# A nanobody against PqqD, position by position

Our starting design is a 119-residue nanobody that sits against a strand and a neighbouring helix of its target, coenzyme PQQ synthesis protein D (PqqD) from Nocardia. Every structure and outcome here is a computed prediction, unverified by measurement.

The target sequence: MSALTENLTAVVALRPHAVARVTNAGLTMLFDRAKGVMYELNESASTVVGLLAQEPRSLQDIIDALYSEFDGPQEEIAADIQAFIDEFATAGLLTVDAP

The starting nanobody: EVQLVESGGGLVQAGGSLRLSCAASGFTVSSYNMYWYRQAPGKQRVVVASIIRGIGLRYSNSVKGRFTISRDNAKNTVYLQMNSLKPEDTAVYYCARGEYLDDISGLHWGQGTQVTVSS

A model of the two together, with the target as the first chain:
Amino acid sequence: MSALTENLTAVVALRPHAVARVTNAGLTMLFDRAKGVMYELNESASTVVGLLAQEPRSLQDIIDALYSEFDGPQEEIAADIQAFIDEFATAGLLTVDAP
Amino acid sequence: EVQLVESGGGLVQAGGSLRLSCAASGFTVSSYNMYWYRQAPGKQRVVVASIIRGIGLRYSNSVKGRFTISRDNAKNTVYLQMNSLKPEDTAVYYCARGEYLDDISGLHWGQGTQVTVSS
């Protein structure tokens, strides 16, 4: 199992240089102002970034929000959250801190 | 065997459009991060567009609004639609596959396709 599933109380936060904006289509664009790149996020990643743009959230809160908004096998939703957190943490766009 | 074969390059006038294709074999494109890089004469190879598994699409500022990356899972093919082309877009364009975001050492590369934009 990934580090994500091992610590549901971990707090996830966007880094200050990661700036989110909602498009006319309702999906989120995320600008990495440090690297000069732009992401067009899919629906689940848009939901996560939308939550984090308001305030830092526990991993459990993120998982709960995705489970309530999306119909699908919970294992697939959790895997998507895992991929998002791992990739964006590696890219320096978010932090994951144990409380 | 992992293979990536780019096609669709050529000579085009400034302001024109081209669509590049990357036919993949030996793996399923939807299971990996997929990239378009380009290398202009005398320059380093740089990423211009990406499909990032589980996240979405990424574009460099130099091509946003003009280039669109997409894929067709049934054909196991990744595309780069290039609109409003400029002479500075002249480069060899490479398709690449990776398992982790921005892990250049783990990329598998295609052979490249030349795009030349004339004024």

Residues are numbered sequentially along each chain, without an antibody numbering scheme. The binder's CDR2 loop and the framework after it run alongside the target's strand, where Ile55, Leu57, Tyr59 and Asn61 form backbone-to-backbone hydrogen bonds with target Asn42, Glu40, Met38 and Gly36, respectively.

Side chains fill in around this ladder. Binder Ile52 and Arg58 lean on target Tyr39, and binder Tyr59 and Lys64 on target Met38. Binder Ile55 reaches Phe84, Glu87 and Phe88 on the target's helix, and Leu101, from the CDR3 loop, also meets that glutamate.

Each trial is compared with the parent, meaning the best design so far.

## Where the loops meet the helix

Does I55Y give this binder better affinity than the parent has? No, its predicted affinity is poorer. Binder Ile55 lies against target Phe84 and Phe88, whereas the tyrosine variant cannot be placed on the target with confidence. A large ring with a polar tip may not fit beside those two phenylalanines. We keep the parent.

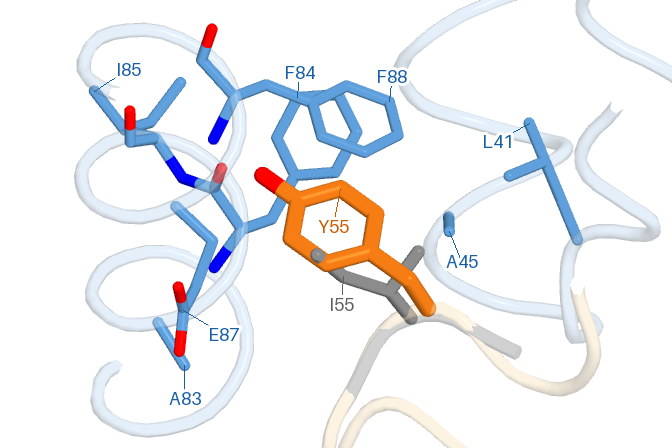
I55Y is laid onto the parent's pose near target Phe84, Glu87 and Phe88, with the old side chain in gray, the new one in orange and target residues in blue. Only one of the repeated predictions is pictured each time, with dashes for its possible hydrogen bonds; only those that persist from model to model count as bonds in the text.

True or false: I55S strengthens binding to the target. False; modelled binding gets weaker. Again no dependable bound arrangement emerges. Serine is small, so crowding cannot be the whole story at this position. It probably lacks the nonpolar surface that isoleucine offers the target's aromatic rings, and Ile55 stays.

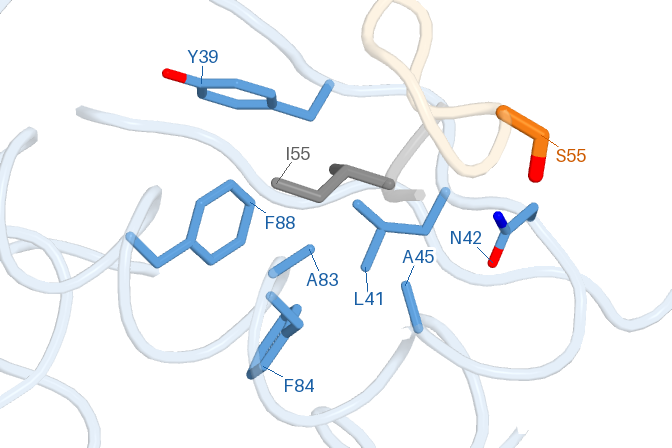
I55S is overlaid on the parent's pose, among target Leu41, Asn42, Phe84 and Phe88.

How does a variant with both G54F and Y100R stack up against the parent? It is predicted to come out ahead. Binder Gly54 only grazes target Asn42, Ser44 and Ala45, while Phe54 rests on Asp80 and Ala83 of the target's helix. In CDR3, Tyr100 hardly reaches target Glu87, while Arg100 forms salt bridges with target Asp86 and Glu87 and a hydrogen bond to Thr90. Binder Ile55 loses its contact with target Glu87.

More buried surface and a positive charge facing an acidic helix are both plausible benefits, but we cannot divide the credit. This double variant becomes the parent.

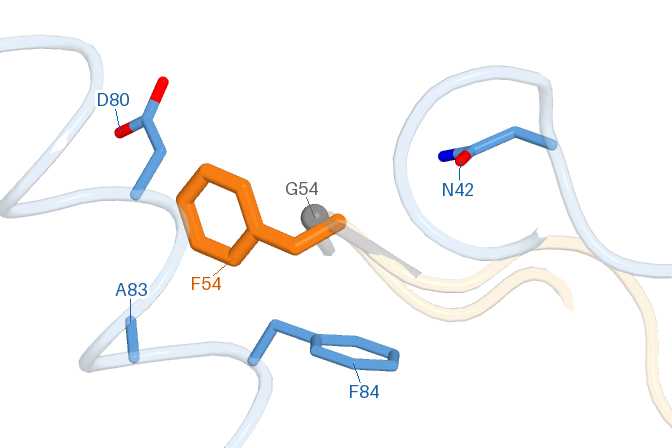
G54F is shown with target Asn42, Asp80, Ala83 and Phe84.

Compare the I55T variant with this parent: which binds more tightly? The parent does, by a wide predicted margin. Its Ile55 now nestles among target Tyr39, Phe84 and Phe88, and the threonine variant finds no convincing position on the target. Threonine branches near the backbone as isoleucine does, but it is shorter and carries a hydroxyl, which likely suits this aromatic cluster poorly. We set it aside.

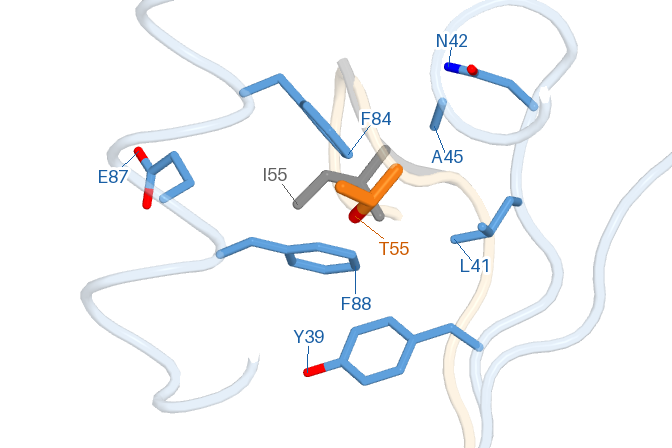
I55T is superimposed on the parent's pose beside target Tyr39, Phe84 and Phe88.

## Along the strand and its flanks

Does Y59F give better affinity than the parent has? No, the computed affinity is about equal. Binder Phe59 keeps the backbone hydrogen bond to target Met38 and also lies against target Glu40. The tyrosine hydroxyl therefore seems dispensable, but with nothing gained, Tyr59 remains.

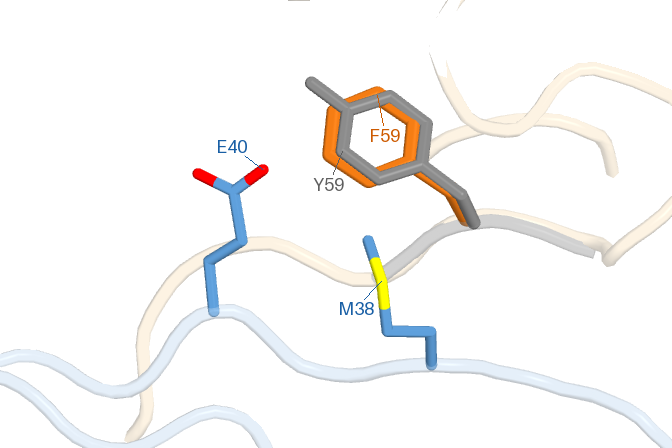
Y59F is shown next to target Met38 and Glu40.

True or false: I in place of Y at the same position, Y59I, strengthens binding. False; binding is expected to be far weaker. The parent's Tyr59 bonds to target Met38 through its backbone, which isoleucine could do in principle, yet the variant has no reliably modelled complex. Since phenylalanine is tolerated, we can infer that a flat aromatic ring matters, perhaps by supporting this stretch of the binder. The parent stands.

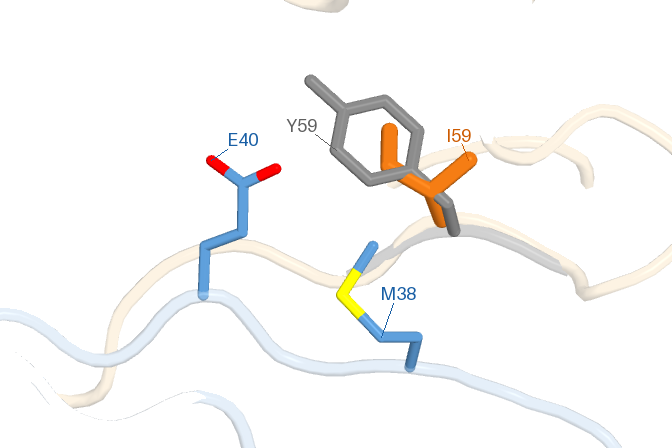
Y59I is laid onto the parent's pose by target Met38 and Glu40.

Where does a variant with F54Y and R58S stand against the parent? Behind it, in predicted binding. Binder Tyr54 keeps the contacts with target Asp80 and Ala83 and adds Phe84. Binder Ser58 still touches target Tyr39, but lacks arginine's hydrogen bond to it and the contact with target Val37. That loss could explain the decline, although neither substitution is tested alone. Neither is carried forward.

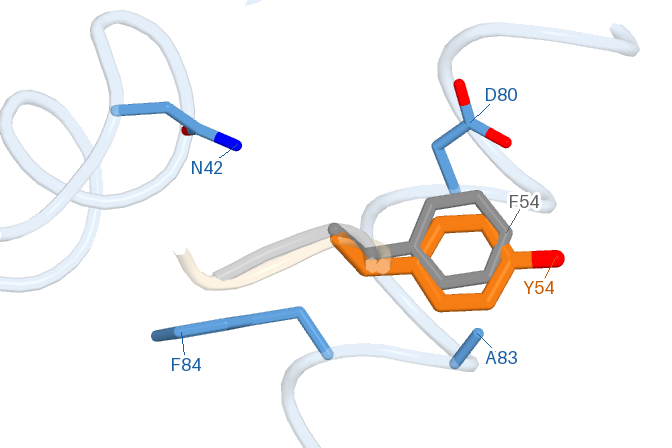
F54Y is shown against target Asp80, Ala83 and Phe84.

Which binds more tightly, the L57H variant or the parent? The prediction favors the parent, which we keep. Binder Leu57 and His57 make the same backbone hydrogen bond with target Glu40, so the contacts do not explain the difference.

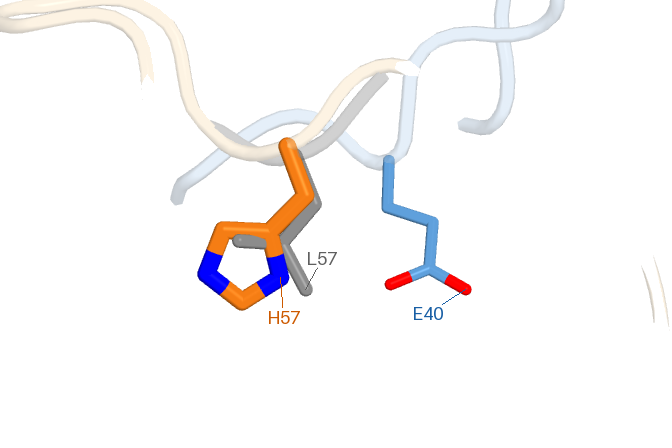
L57H is shown beside target Glu40.

Does R58E improve on the parent's affinity? No, predicted affinity is much poorer. Binder Arg58 stretches across target Val37 and Tyr39 and hydrogen-bonds to the tyrosine; with glutamate, the binder's placement becomes uncertain. The shorter side chain may cover less of the strand, and its negative charge may be unwelcome at a site with several acidic residues. Arg58 stays.

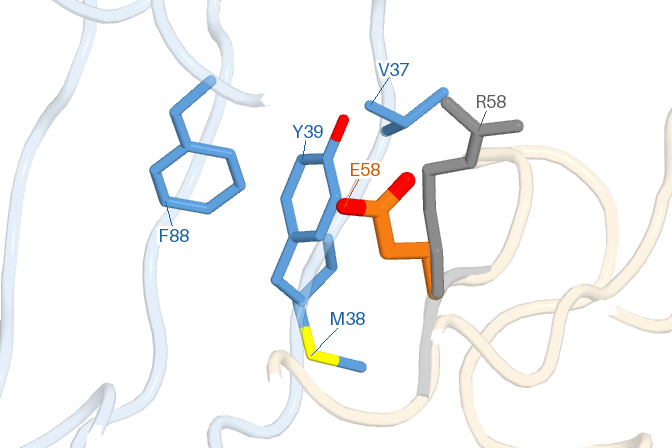
R58E is overlaid on the parent's pose near target Val37, Met38 and Tyr39.

## The helix face and the aromatic cluster

True or false: L101Y strengthens binding. False; computed binding falls sharply. In the parent, the backbone of binder Leu101 hydrogen-bonds to target Glu87, while the tyrosine variant yields no trustworthy arrangement. The rigid ring may be too bulky where CDR3 meets the helix. We retain leucine.

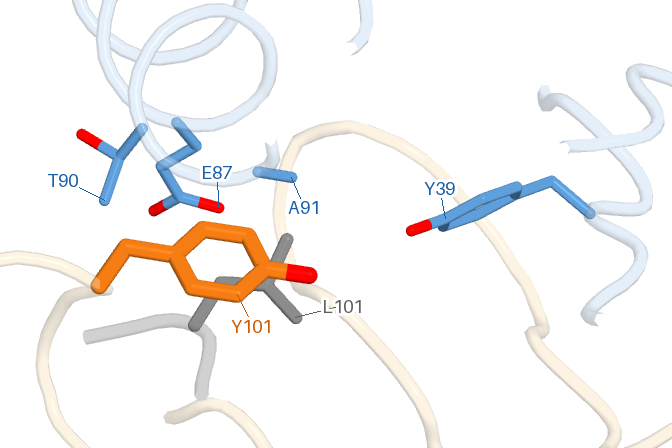
L101Y is shown with target Tyr39, Glu87, Thr90 and Ala91.

How does the F54R variant stack up against the parent? It ranks ahead in modelled binding. Binder Phe54 simply rests on target Asp80 and Ala83. Arg54 keeps the alanine contact, forms a salt bridge with the aspartate and adds a backbone hydrogen bond to target Asn42. Two hydrogen bonds disappear elsewhere, from binder Arg100 to target Thr90 and from binder Leu101 to target Glu87.

Arginine plausibly suits this surface because it offers both a nonpolar stem and a positive tip. This variant becomes the parent.

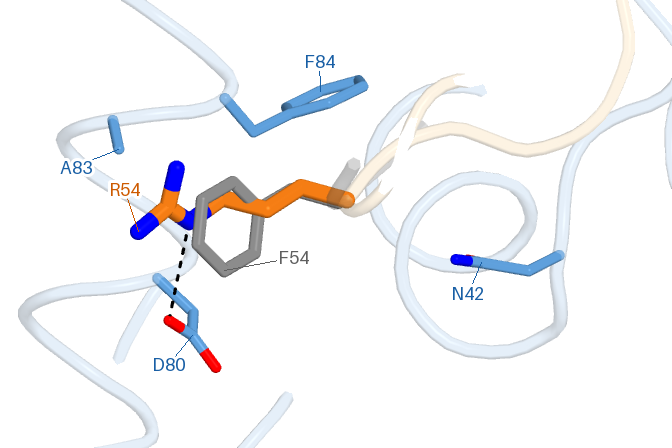
F54R is shown among target Asn42, Asp80 and Ala83.

Compare a variant carrying I55L and Y59F with the parent: which binds more tightly? The parent is predicted to, by a long way. Its Ile55 touches target Tyr39, Phe84 and Phe88, and its Tyr59 lies on target Met38, whereas the variant cannot be positioned with any assurance.

Y59F alone is neutral in an earlier parent, so suspicion falls on I55L, though that substitution is not isolated. Leucine matches isoleucine in size but branches differently, which suggests that shape matters here. We take neither substitution.

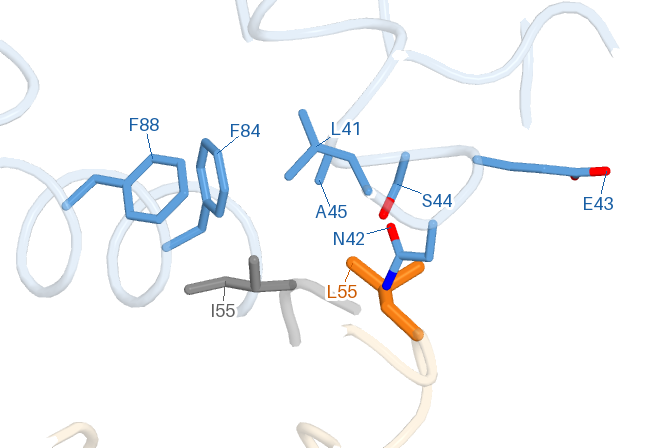
I55L is superimposed on the parent's pose near target Leu41, Asn42, Phe84 and Phe88.

## Around target Tyr39 and along CDR3

Do L57R and R58M together give better affinity than the parent has? No, expected affinity is about equal. Binder Arg57 keeps the backbone bond to target Glu40. Binder Met58 covers target Val37 and Tyr39 as arginine does, without the hydrogen bond. Elsewhere, the two CDR3 hydrogen bonds lost with F54R return, and target Tyr39 gains contact with binder Leu101 while losing it with Ile55.

A long side chain may matter more than charge at position 58, although the new arginine next door could be compensating. The parent is unchanged.

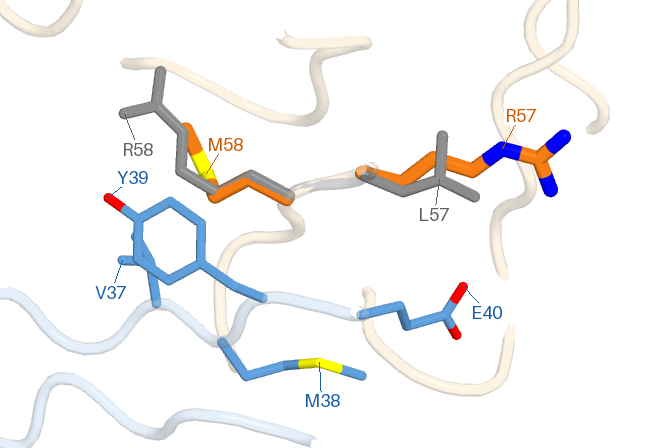
L57R and R58M are shown along target Val37, Met38, Tyr39 and Glu40.

True or false: I104P strengthens binding. False; predicted binding is essentially unchanged. Neither isoleucine nor proline at this CDR3 position makes lasting contact with the target, and the loop apparently accepts proline's restricted backbone. Ile104 remains.

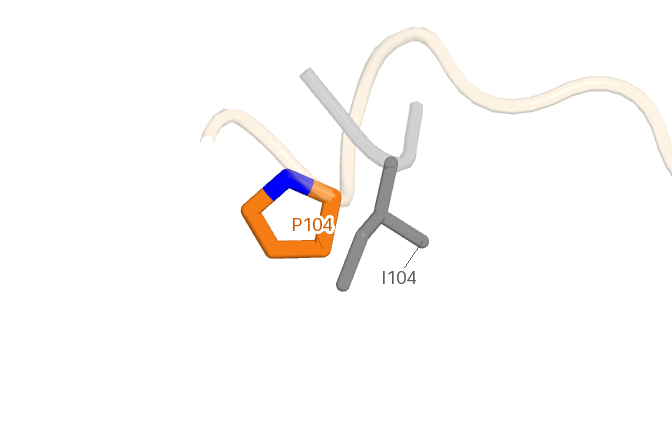
I104P is shown with no target residue near enough to be drawn.

How does the L101I variant fare against the parent? The two are computed to be roughly level. Binder Leu101 only brushes target Glu87 and Ala91, and Ile101 settles more firmly against both. Closer contact evidently need not bring an advantage, and we keep leucine.

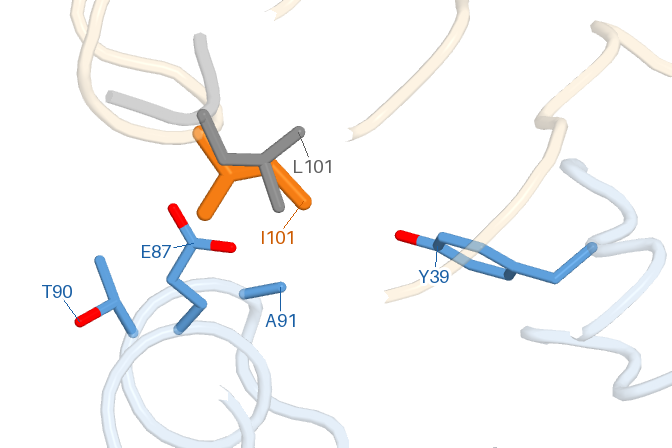
L101I is shown near target Glu87, Thr90 and Ala91.

Set the I52L variant beside the parent: which binds more tightly? The I52L variant does, according to the prediction. Either side chain at this CDR2 position leans on target Tyr39, and the contact gained lies elsewhere, between binder Leu101 and target Glu87. Different branching may let the loops settle more comfortably, but the contacts do not clearly explain the gain. We carry I52L forward.

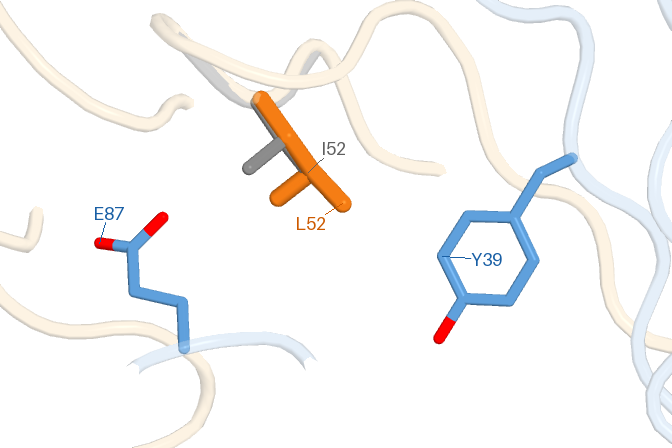
I52L is shown with target Tyr39 and Glu87.

## The interface as a whole

The best design of the series carries I52L, G54R and Y100R, and its predicted binding is far better than that of the starting nanobody.

Its sequence: EVQLVESGGGLVQAGGSLRLSCAASGFTVSSYNMYWYRQAPGKQRVVVASILRRIGLRYSNSVKGRFTISRDNAKNTVYLQMNSLKPEDTAVYYCARGERLDDISGLHWGQGTQVTVSS

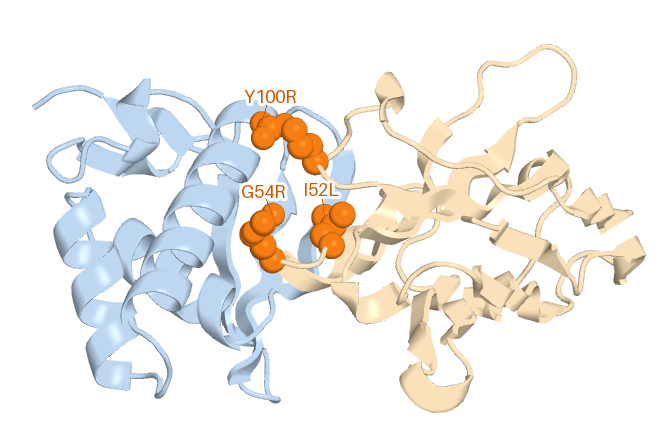
The final complex is shown with the target in pale blue, the binder in pale orange and the side chains that differ from the start as orange spheres.

This interface is modelled with confidence, and the backbone ladder is intact. Binder Arg54 now pairs with target Glu87 instead of Asp80, while binder Arg100 pairs with target Asp86. The acidic helix thus seems to offer a choice of partners.

So what does PqqD want from a binder? The predictions favor backbone pairing from binder positions 55, 57, 59 and 61 to the target's stretch from Gly36 to Asn42. On the binder, they favor isoleucine at 55, facing the target's aromatic cluster, and leucine at 52. They also favor a long side chain at 58, an aromatic ring at 59, leucine or isoleucine at 101, and arginines facing the acidic helix at 54 and 100, though only the arginine at 54 is tested alone.

They disfavor tyrosine, serine, threonine and probably even leucine at binder position 55, along with histidine at 57, glutamate and possibly serine at 58, isoleucine at 59 and tyrosine at 101.